The target was 2-amino-4-hydroxy-6-hydroxymethyldihydropteridine diphosphokinase from Chloroflexota.

Target sequence: MHEVVVLLGSNIDRERHLPAAVELLAAAAEVVAVSTVYESAAIDRPEQPNFFNAAVRLLTLLSPVELKDGPLAAIERRLGRVRGTDKYAPRPIDLDIVLYDDAILDYTPADGRARHIPEPDLRRFAHCALPVAELRPHGTHPETGEPLPQLAARLVAQLDAAARPRPRPDIDPWPGDPSARA

Starting minibinder sequence: GLIEIAEEIMQLFLRGLAEGRDPDDALERFEQGLEDYIAANPDRFTPGSHEIARSIREKVKHFVALLNRD

Here is the predicted structure of the unmutated complex.
């Protein structure tokens, strides 16, 4: 069993797409936890709707390429039909592997684009680091050894207050969570 | 062992997703593959391995049902 942290992002029907994606992930893998939803502006595209991001910590037997090309791709295709051909058009849902155990590795999914674990955005963007650190509060970045909460706080501190990801506790990303009744 | 059986069953699911025309076809391919795998490996299927197969099959069915919703 591998412990994986996946980042979800949506800026189209995002209140519907995030819980739908989490429900599908929970059907494909053992979901252990889901972070708070965070809202932030689209990077370099301020005319697009704000993104909602959340992270999911899950257990799977699948390798990174198997997870990415199998259930993650199936979820993206099901939820992510996009009209038009503009590569900068709003994206209904993205699912990215951020952490896979404590591994440092490269893999190439079927789309031919090389990927790196840990996801490079983890060190670059607060919208990635905040939800991931929430799920791994005692974790460190595999490449740098930096505690994840410290990494997230540093990335937030680099932003003006208006640009910081905002928690949205009013949005429940996992309404079917079986542990919510305990 | 049981981990190897679970990994092999997950490979049947991945193949079904890759080869199926749609989620229903993917499920049909997975279920046929699982039936064939169990039949071909009778010595490996104890009560414990049957329970693992049942558990994975139920998860796959649920996942496919969600892919078809709406």
């Amino acid at each position: 069993m591998h412990e994986v942290v996946v980042l979800l992002g949506s800026n189209i029907d995002r209140e519907r797409h995030l819980p739908a994606a989490v429900e599908l992930l929970a059907a494909a893998a053992e979901v252990v936890a889901v972070s708070t939803v965070y809202e932030s502006a689209a990077i370099d595209r301020p005319e697009q709707p704000n993104f909602f991001n959340a992270a999911v910590r899950l257990l799977t037997l699948l390798s990174p390429v198997e997870l990415k090309d199998g259930p993650l791709a199936a979820i993206e295709r099901r939820l992510g039909r996009v009209r038009g051909t503009d590569k900068y058009a709003p994206r209904p849902i993205d699912l990215d592997i951020v952490l896979y155990d404590d591994a440092i590795l490269d893999y190439t999914p079927a789309d031919g684009r090389a990927r790196h674990i840990p996801e490079p955005d983890l060190r670059r963007f607060a919208h990635c680091a905040l939800p991931v650190a929430e799920l791994r509060p005692h974790g460190t970045h595999p490449e740098t050894g930096e505690p994840l909460p410290q990494l997230a706080a540093r990335l937030v501190a680099q932003l003006d207050a208006a640009a910081r990801p905002r928690p949205r506790p009013d949005i429940d990303p996992w309404p079917g969570d079986p542990s919510a009744r305990a | 062992g049981l981990i190897e059986i679970a990994e092999e069953i997950m490979q049947l699911f991945l193949r079904g997703l890759a080869e199926g025309r749609d989620p229903d076809d993917a499920l049909e391919r997975f279920e046929q593959g699982l039936e064939d795998y169990i039949a071909a490996n009778p010595d490996r299927f104890t009560p414990g391995s049957h329970e693992i197969a049942r558990s994975i099959r139920e998860k796959v069915k649920h996942f496919v049902a969600l892919l078809n919703r709406d």

All structures and effects on binding were computational predictions, based on a model's assessment of the interface, and none was measured.

Following L67D in the binder's third helix, predicted binding was essentially unaltered. The leucine had rested against target L24, A74 and R78, whereas the aspartate, in a different pose, formed salt bridges with target R57 and R136. The similar outcome therefore did not show that the original site tolerated a charge. The starting sequence remained the working design.

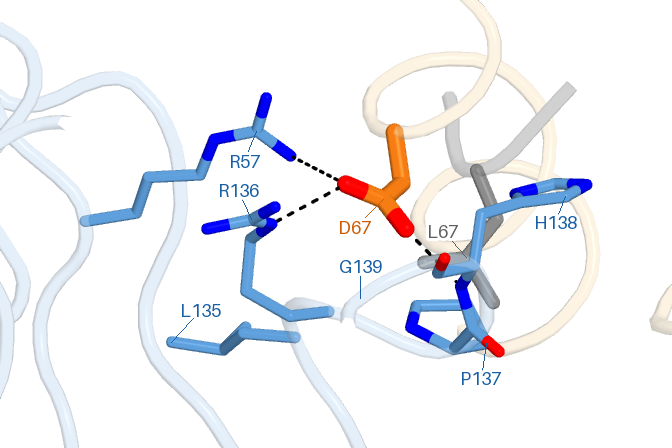
L67D near target R57, R136 and H138, with the old binder laid onto the new pose (old side chain gray, new orange, target residues blue). Dashes in these pictures mark polar contacts in a single prediction; the text counts only contacts that most of the models share.

Modeling suggested that, upon E7R in the first helix, the binder gained a great deal of affinity. The arginine kept the glutamate's contact with target L61, adding a hydrogen bond to that residue's backbone and a salt bridge with target E66. Removing a negative charge near E66 probably relieved repulsion. The change was carried forward.

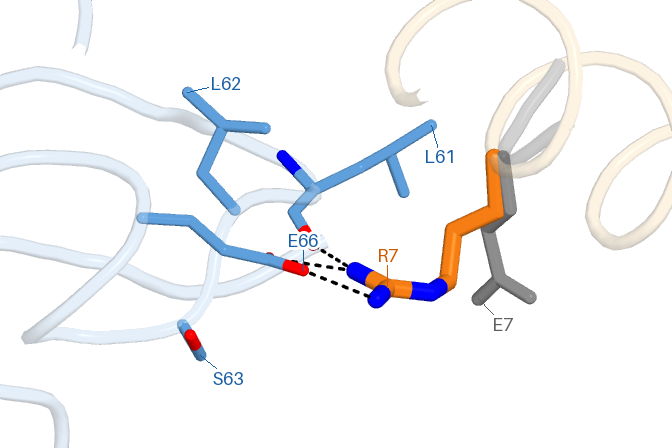
E7R beside target L61, L62 and E66.

With Q11M and K59R together, the binder was predicted to hold the target far more loosely. In the first helix, methionine touched target E66 but could not replace the glutamine's hydrogen bond, and binder M10 and L14 lost contact with target L62 and E66, respectively. Position 59, in the third helix, only grazed the target with either side chain. Neither change could be blamed alone, and both were dropped.

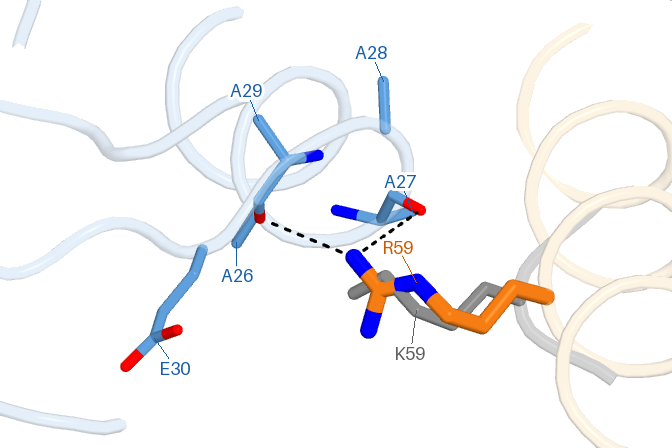
K59R alongside target residues A26 to E30.

For M10Y with R69Y, computed binding deteriorated relative to the working design. Binder position 10 shifted its contact from target L62 to L61. At the end of the third helix, Y69 kept the backbone hydrogen bond to target R78 but forfeited the arginine's salt bridge with target E23. Either change may have been costly, and neither was kept.

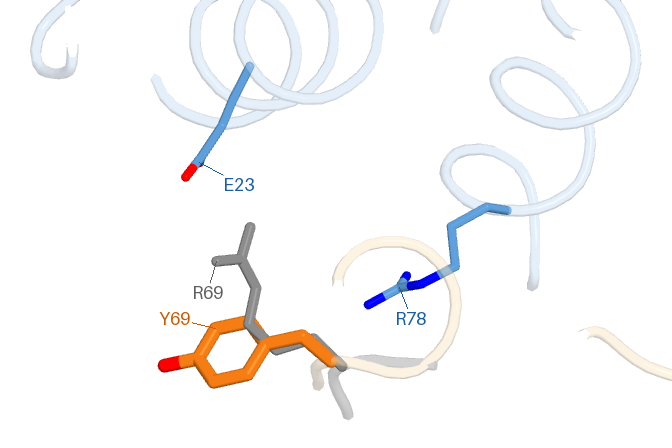
R69Y with target E23 and R78.

The predicted consequence of A6E was greatly weakened binding. This first-helix alanine had scarcely reached target L61, whereas the glutamate lay against it. A carboxylate presumably suited that nonpolar neighbor poorly, and the alanine stayed.

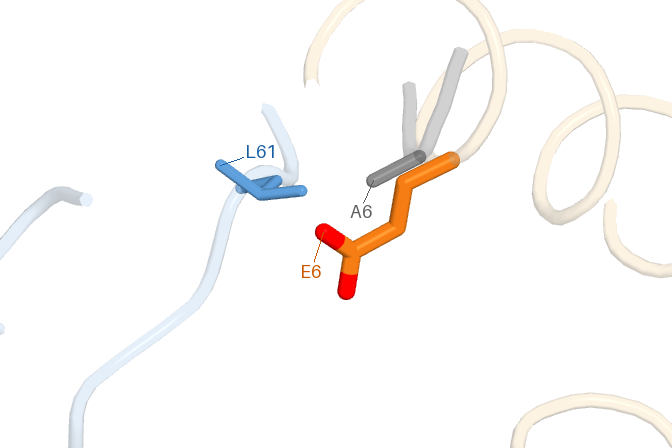
A6E next to target L61.

When L67D was repeated, now alongside R7, modeled binding was far worse than that of the working design. The variant could not be placed reliably on the target and was discarded. In neither round had aspartate reproduced the leucine's fit against target L24 and A74, suggesting that this patch needed a hydrophobic partner.

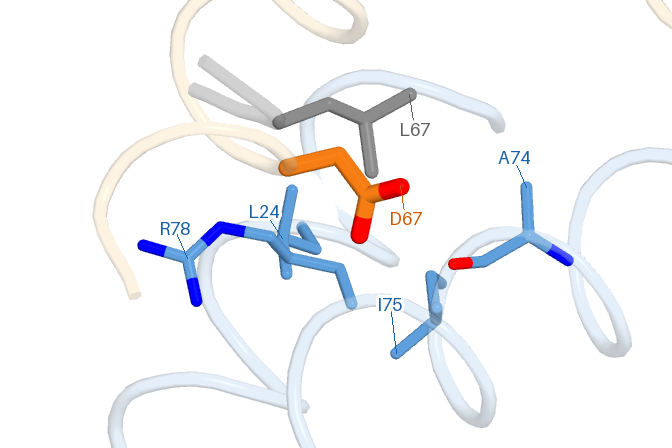
L67D, with the variant laid onto the earlier design's pose, near target L24, A74, I75 and R78.

Following K59L, predicted binding was sharply reduced, and no dependable binding orientation emerged. The lysine had only brushed target A26, A27 and A29, so its contacts did not explain the loss. It was retained.

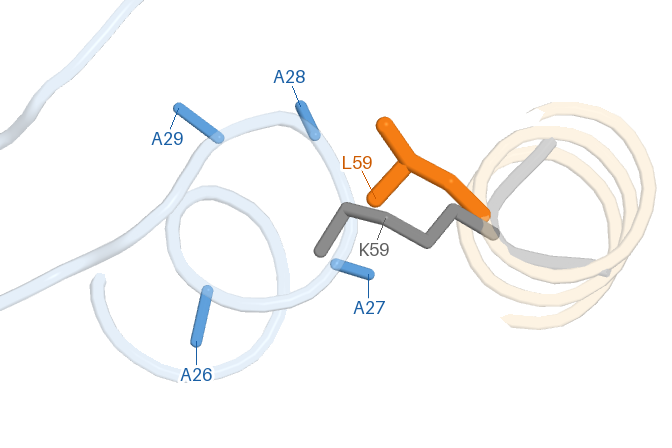
K59L, with the variant laid onto the earlier design's pose, beside target A26 to A29.

Modeling suggested that, upon S49A and D70W, the binder gained affinity. Position 49, in the third helix, made no consistent target contact before or after. At the binder's terminus, the aspartate's salt bridge with target R78 gave way to a tryptophan lying against target R16, H17, A20 and L79, with backbone hydrogen bonds to R81 and R83. Binder L17 and P23 also reached target A74 and R78, respectively, while binder L67 left A74 and binder R69 lost its hydrogen bond to R78. The broad indole ring plausibly helped by covering more surface, but the changes were not tested apart. Both entered the working design.

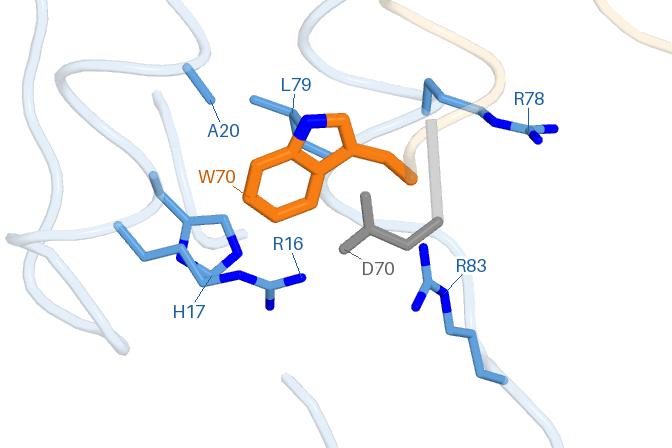
D70W, with the old binder laid onto the new pose, among target R16, H17, A20, R78, L79 and R83.

With K59L on this updated binder, the target was again predicted to be held more loosely. Both side chains merely skimmed target A27, although the distant binder R7 lost contact with target L61. Lysine may simply have suited a largely exposed position better, and it was kept.

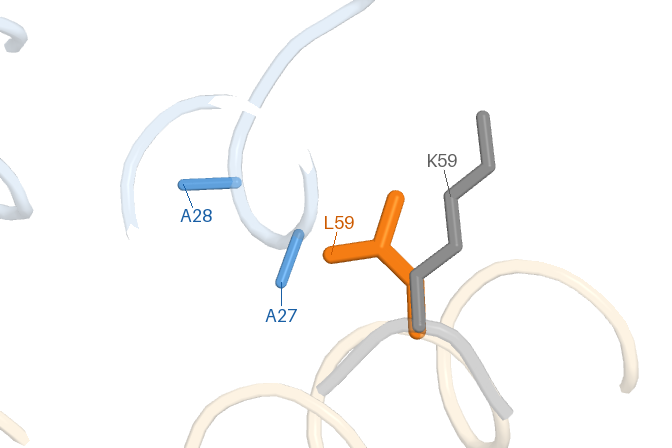
K59L near target A27 and A28.

For L14A in the first helix, computed binding improved relative to the working design. Alanine still met target L62 and E66, but the surrounding contacts rearranged. Binder Q11 settled against target E66, binder F13 reached target A28, and binder L17 gained a backbone hydrogen bond to target R77. In exchange, binder R7 lost its hydrogen bond to target L61, and binder M10 and H62 parted from target L62 and A27. The smaller side chain may have let the helix seat more favorably. The change was adopted.

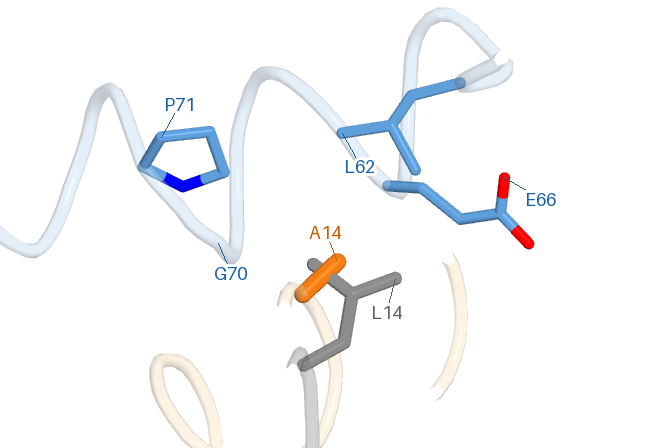
L14A facing target L62, E66, G70 and P71.

The predicted consequence of F13S was largely preserved binding. Serine gave up the phenylalanine's contact with target A28, while binder L67 gained one with target I75. The ring thus appeared dispensable, but the working design stayed as it was.

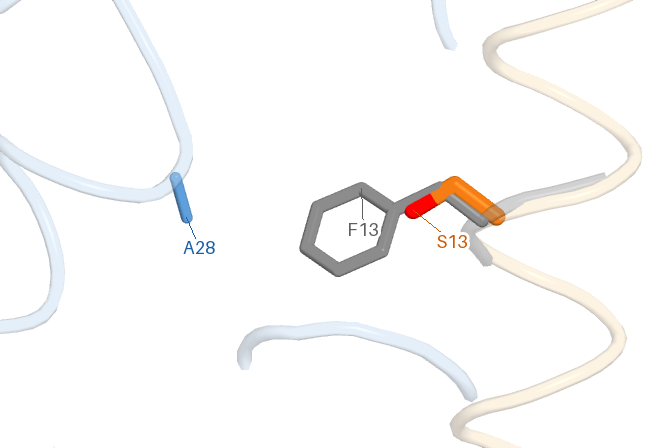
F13S beside target A28.

Modeled binding after L17V was on par with that of the working design. Valine kept this first-helix position against target G70 and A74 and retained the backbone hydrogen bond to R77. It no longer reached target P71, which binder F13 now touched. A shorter hydrophobic side chain seemed sufficient, though it was not adopted.

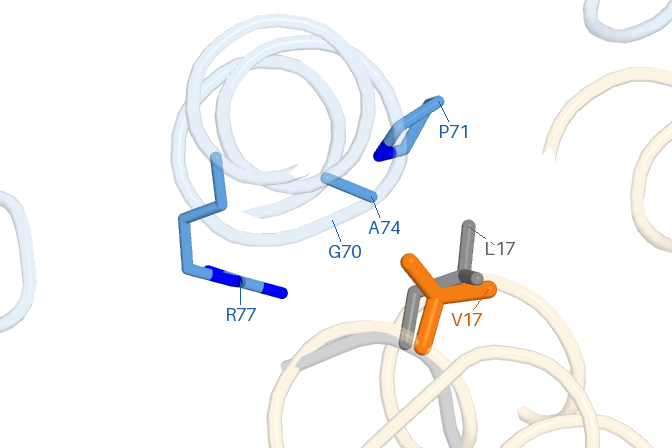
L17V with target G70, P71, A74 and R77.

Following A18V and G20A, predicted binding was about the same. Valine rested on target D69 as the alanine had, and binder position 20, in the adjoining loop, lost a marginal contact with target R77. The added bulk found no new partner, and neither change was kept.

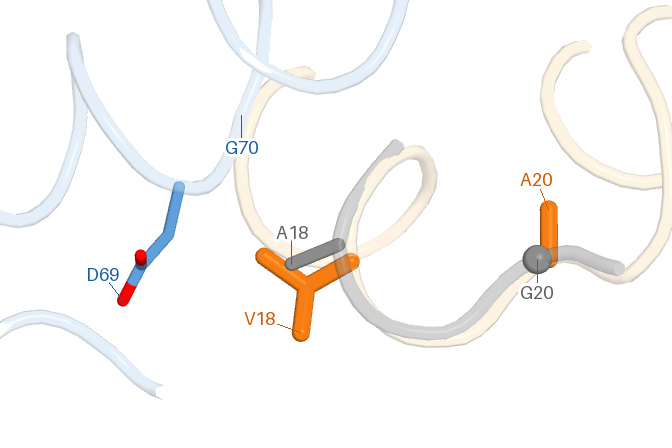
A18V and G20A near target D69 and G70.

Modeling suggested that, upon W70Q, the binder roughly retained its affinity. Glutamine lay against target L24, R78 and L79 instead of the tryptophan's wider patch, and binder N68 gained a backbone hydrogen bond to target R78. This argued against a specific need for the indole ring, although W70 remained in the working design.

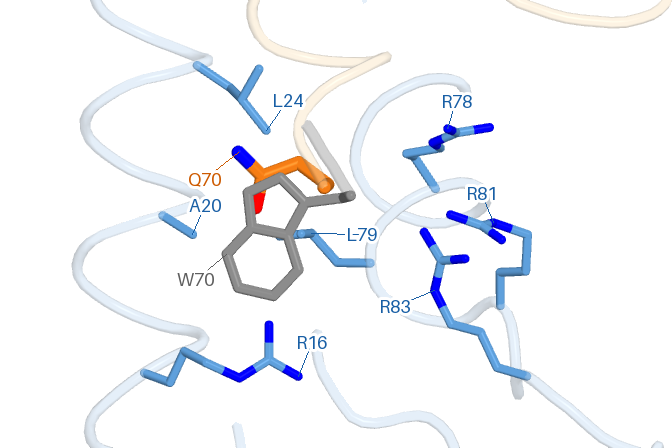
W70Q among target R16, A20, L24, R78 and L79.

With L17K, the binder was predicted to hold the target more loosely. Like valine, lysine lost target P71 while keeping G70, A74 and the backbone hydrogen bond to R77, so that loss alone could not explain the outcome. More likely, a positive charge was unwelcome on a nonpolar surface beside an arginine. Leucine was retained.

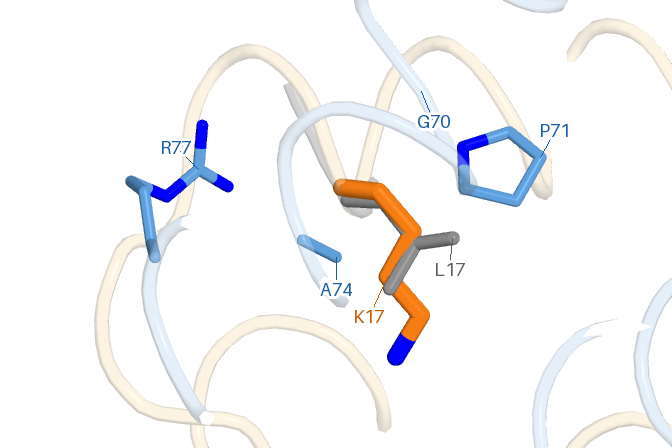
L17K with target G70, P71, A74 and R77.

For R7Y, computed binding persisted nearly unchanged. The arginine by then only rested against target L61; tyrosine did so too, while also touching and hydrogen bonding to target E66. A positive charge therefore seemed unnecessary here. The change was not carried forward.

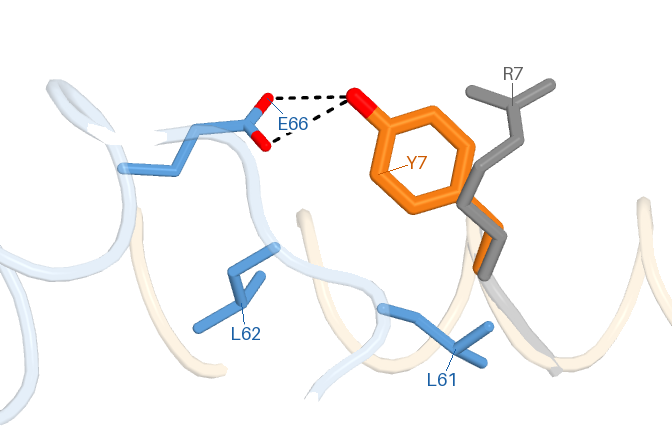
R7Y beside target L61, L62 and E66.

The best design overall carried E7R, L14A, S49A and D70W. Its interface was modeled with confidence, and it was predicted to bind far better than the starting design.

Final sequence: GLIEIAREIMQLFARGLAEGRDPDDALERFEQGLEDYIAANPDRFTPGAHEIARSIREKVKHFVALLNRW

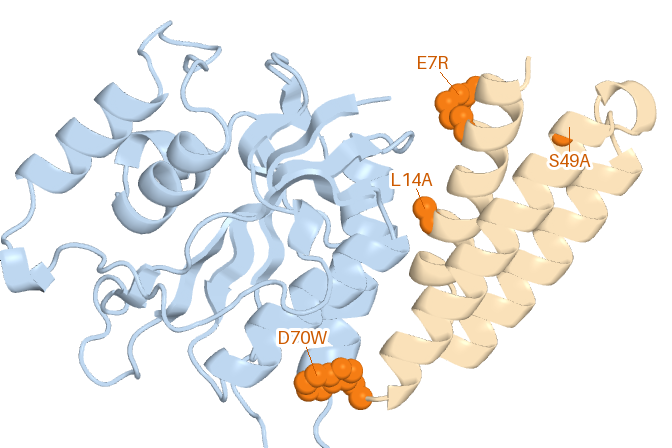
The final complex, with the target pale blue, the binder pale orange and the side chains that differ from the start as orange spheres.

The predictions favored a binder whose third helix laid hydrophobic F63, L66 and L67 over the target surface around L24, A74 and I75. Along the first helix, they favored arginine or tyrosine at position 7 beside target L61, a small residue at 14 against target L62 and E66, and leucine or valine at 17 over target G70 and A74. Binder Q11 supplied a hydrogen bond to target E66, although its value was never isolated. At binder position 70, tryptophan and glutamine served about equally near target L79, while the ring at 13 was optional.

The predictions disfavored acidic residues at binder positions 6, 7 and 67, lysine at 17, and leucine in place of K59, despite that lysine's scant contact with the target. They also disfavored the pairs Q11M with K59R and M10Y with R69Y, each of which removed a polar interaction with a target glutamate.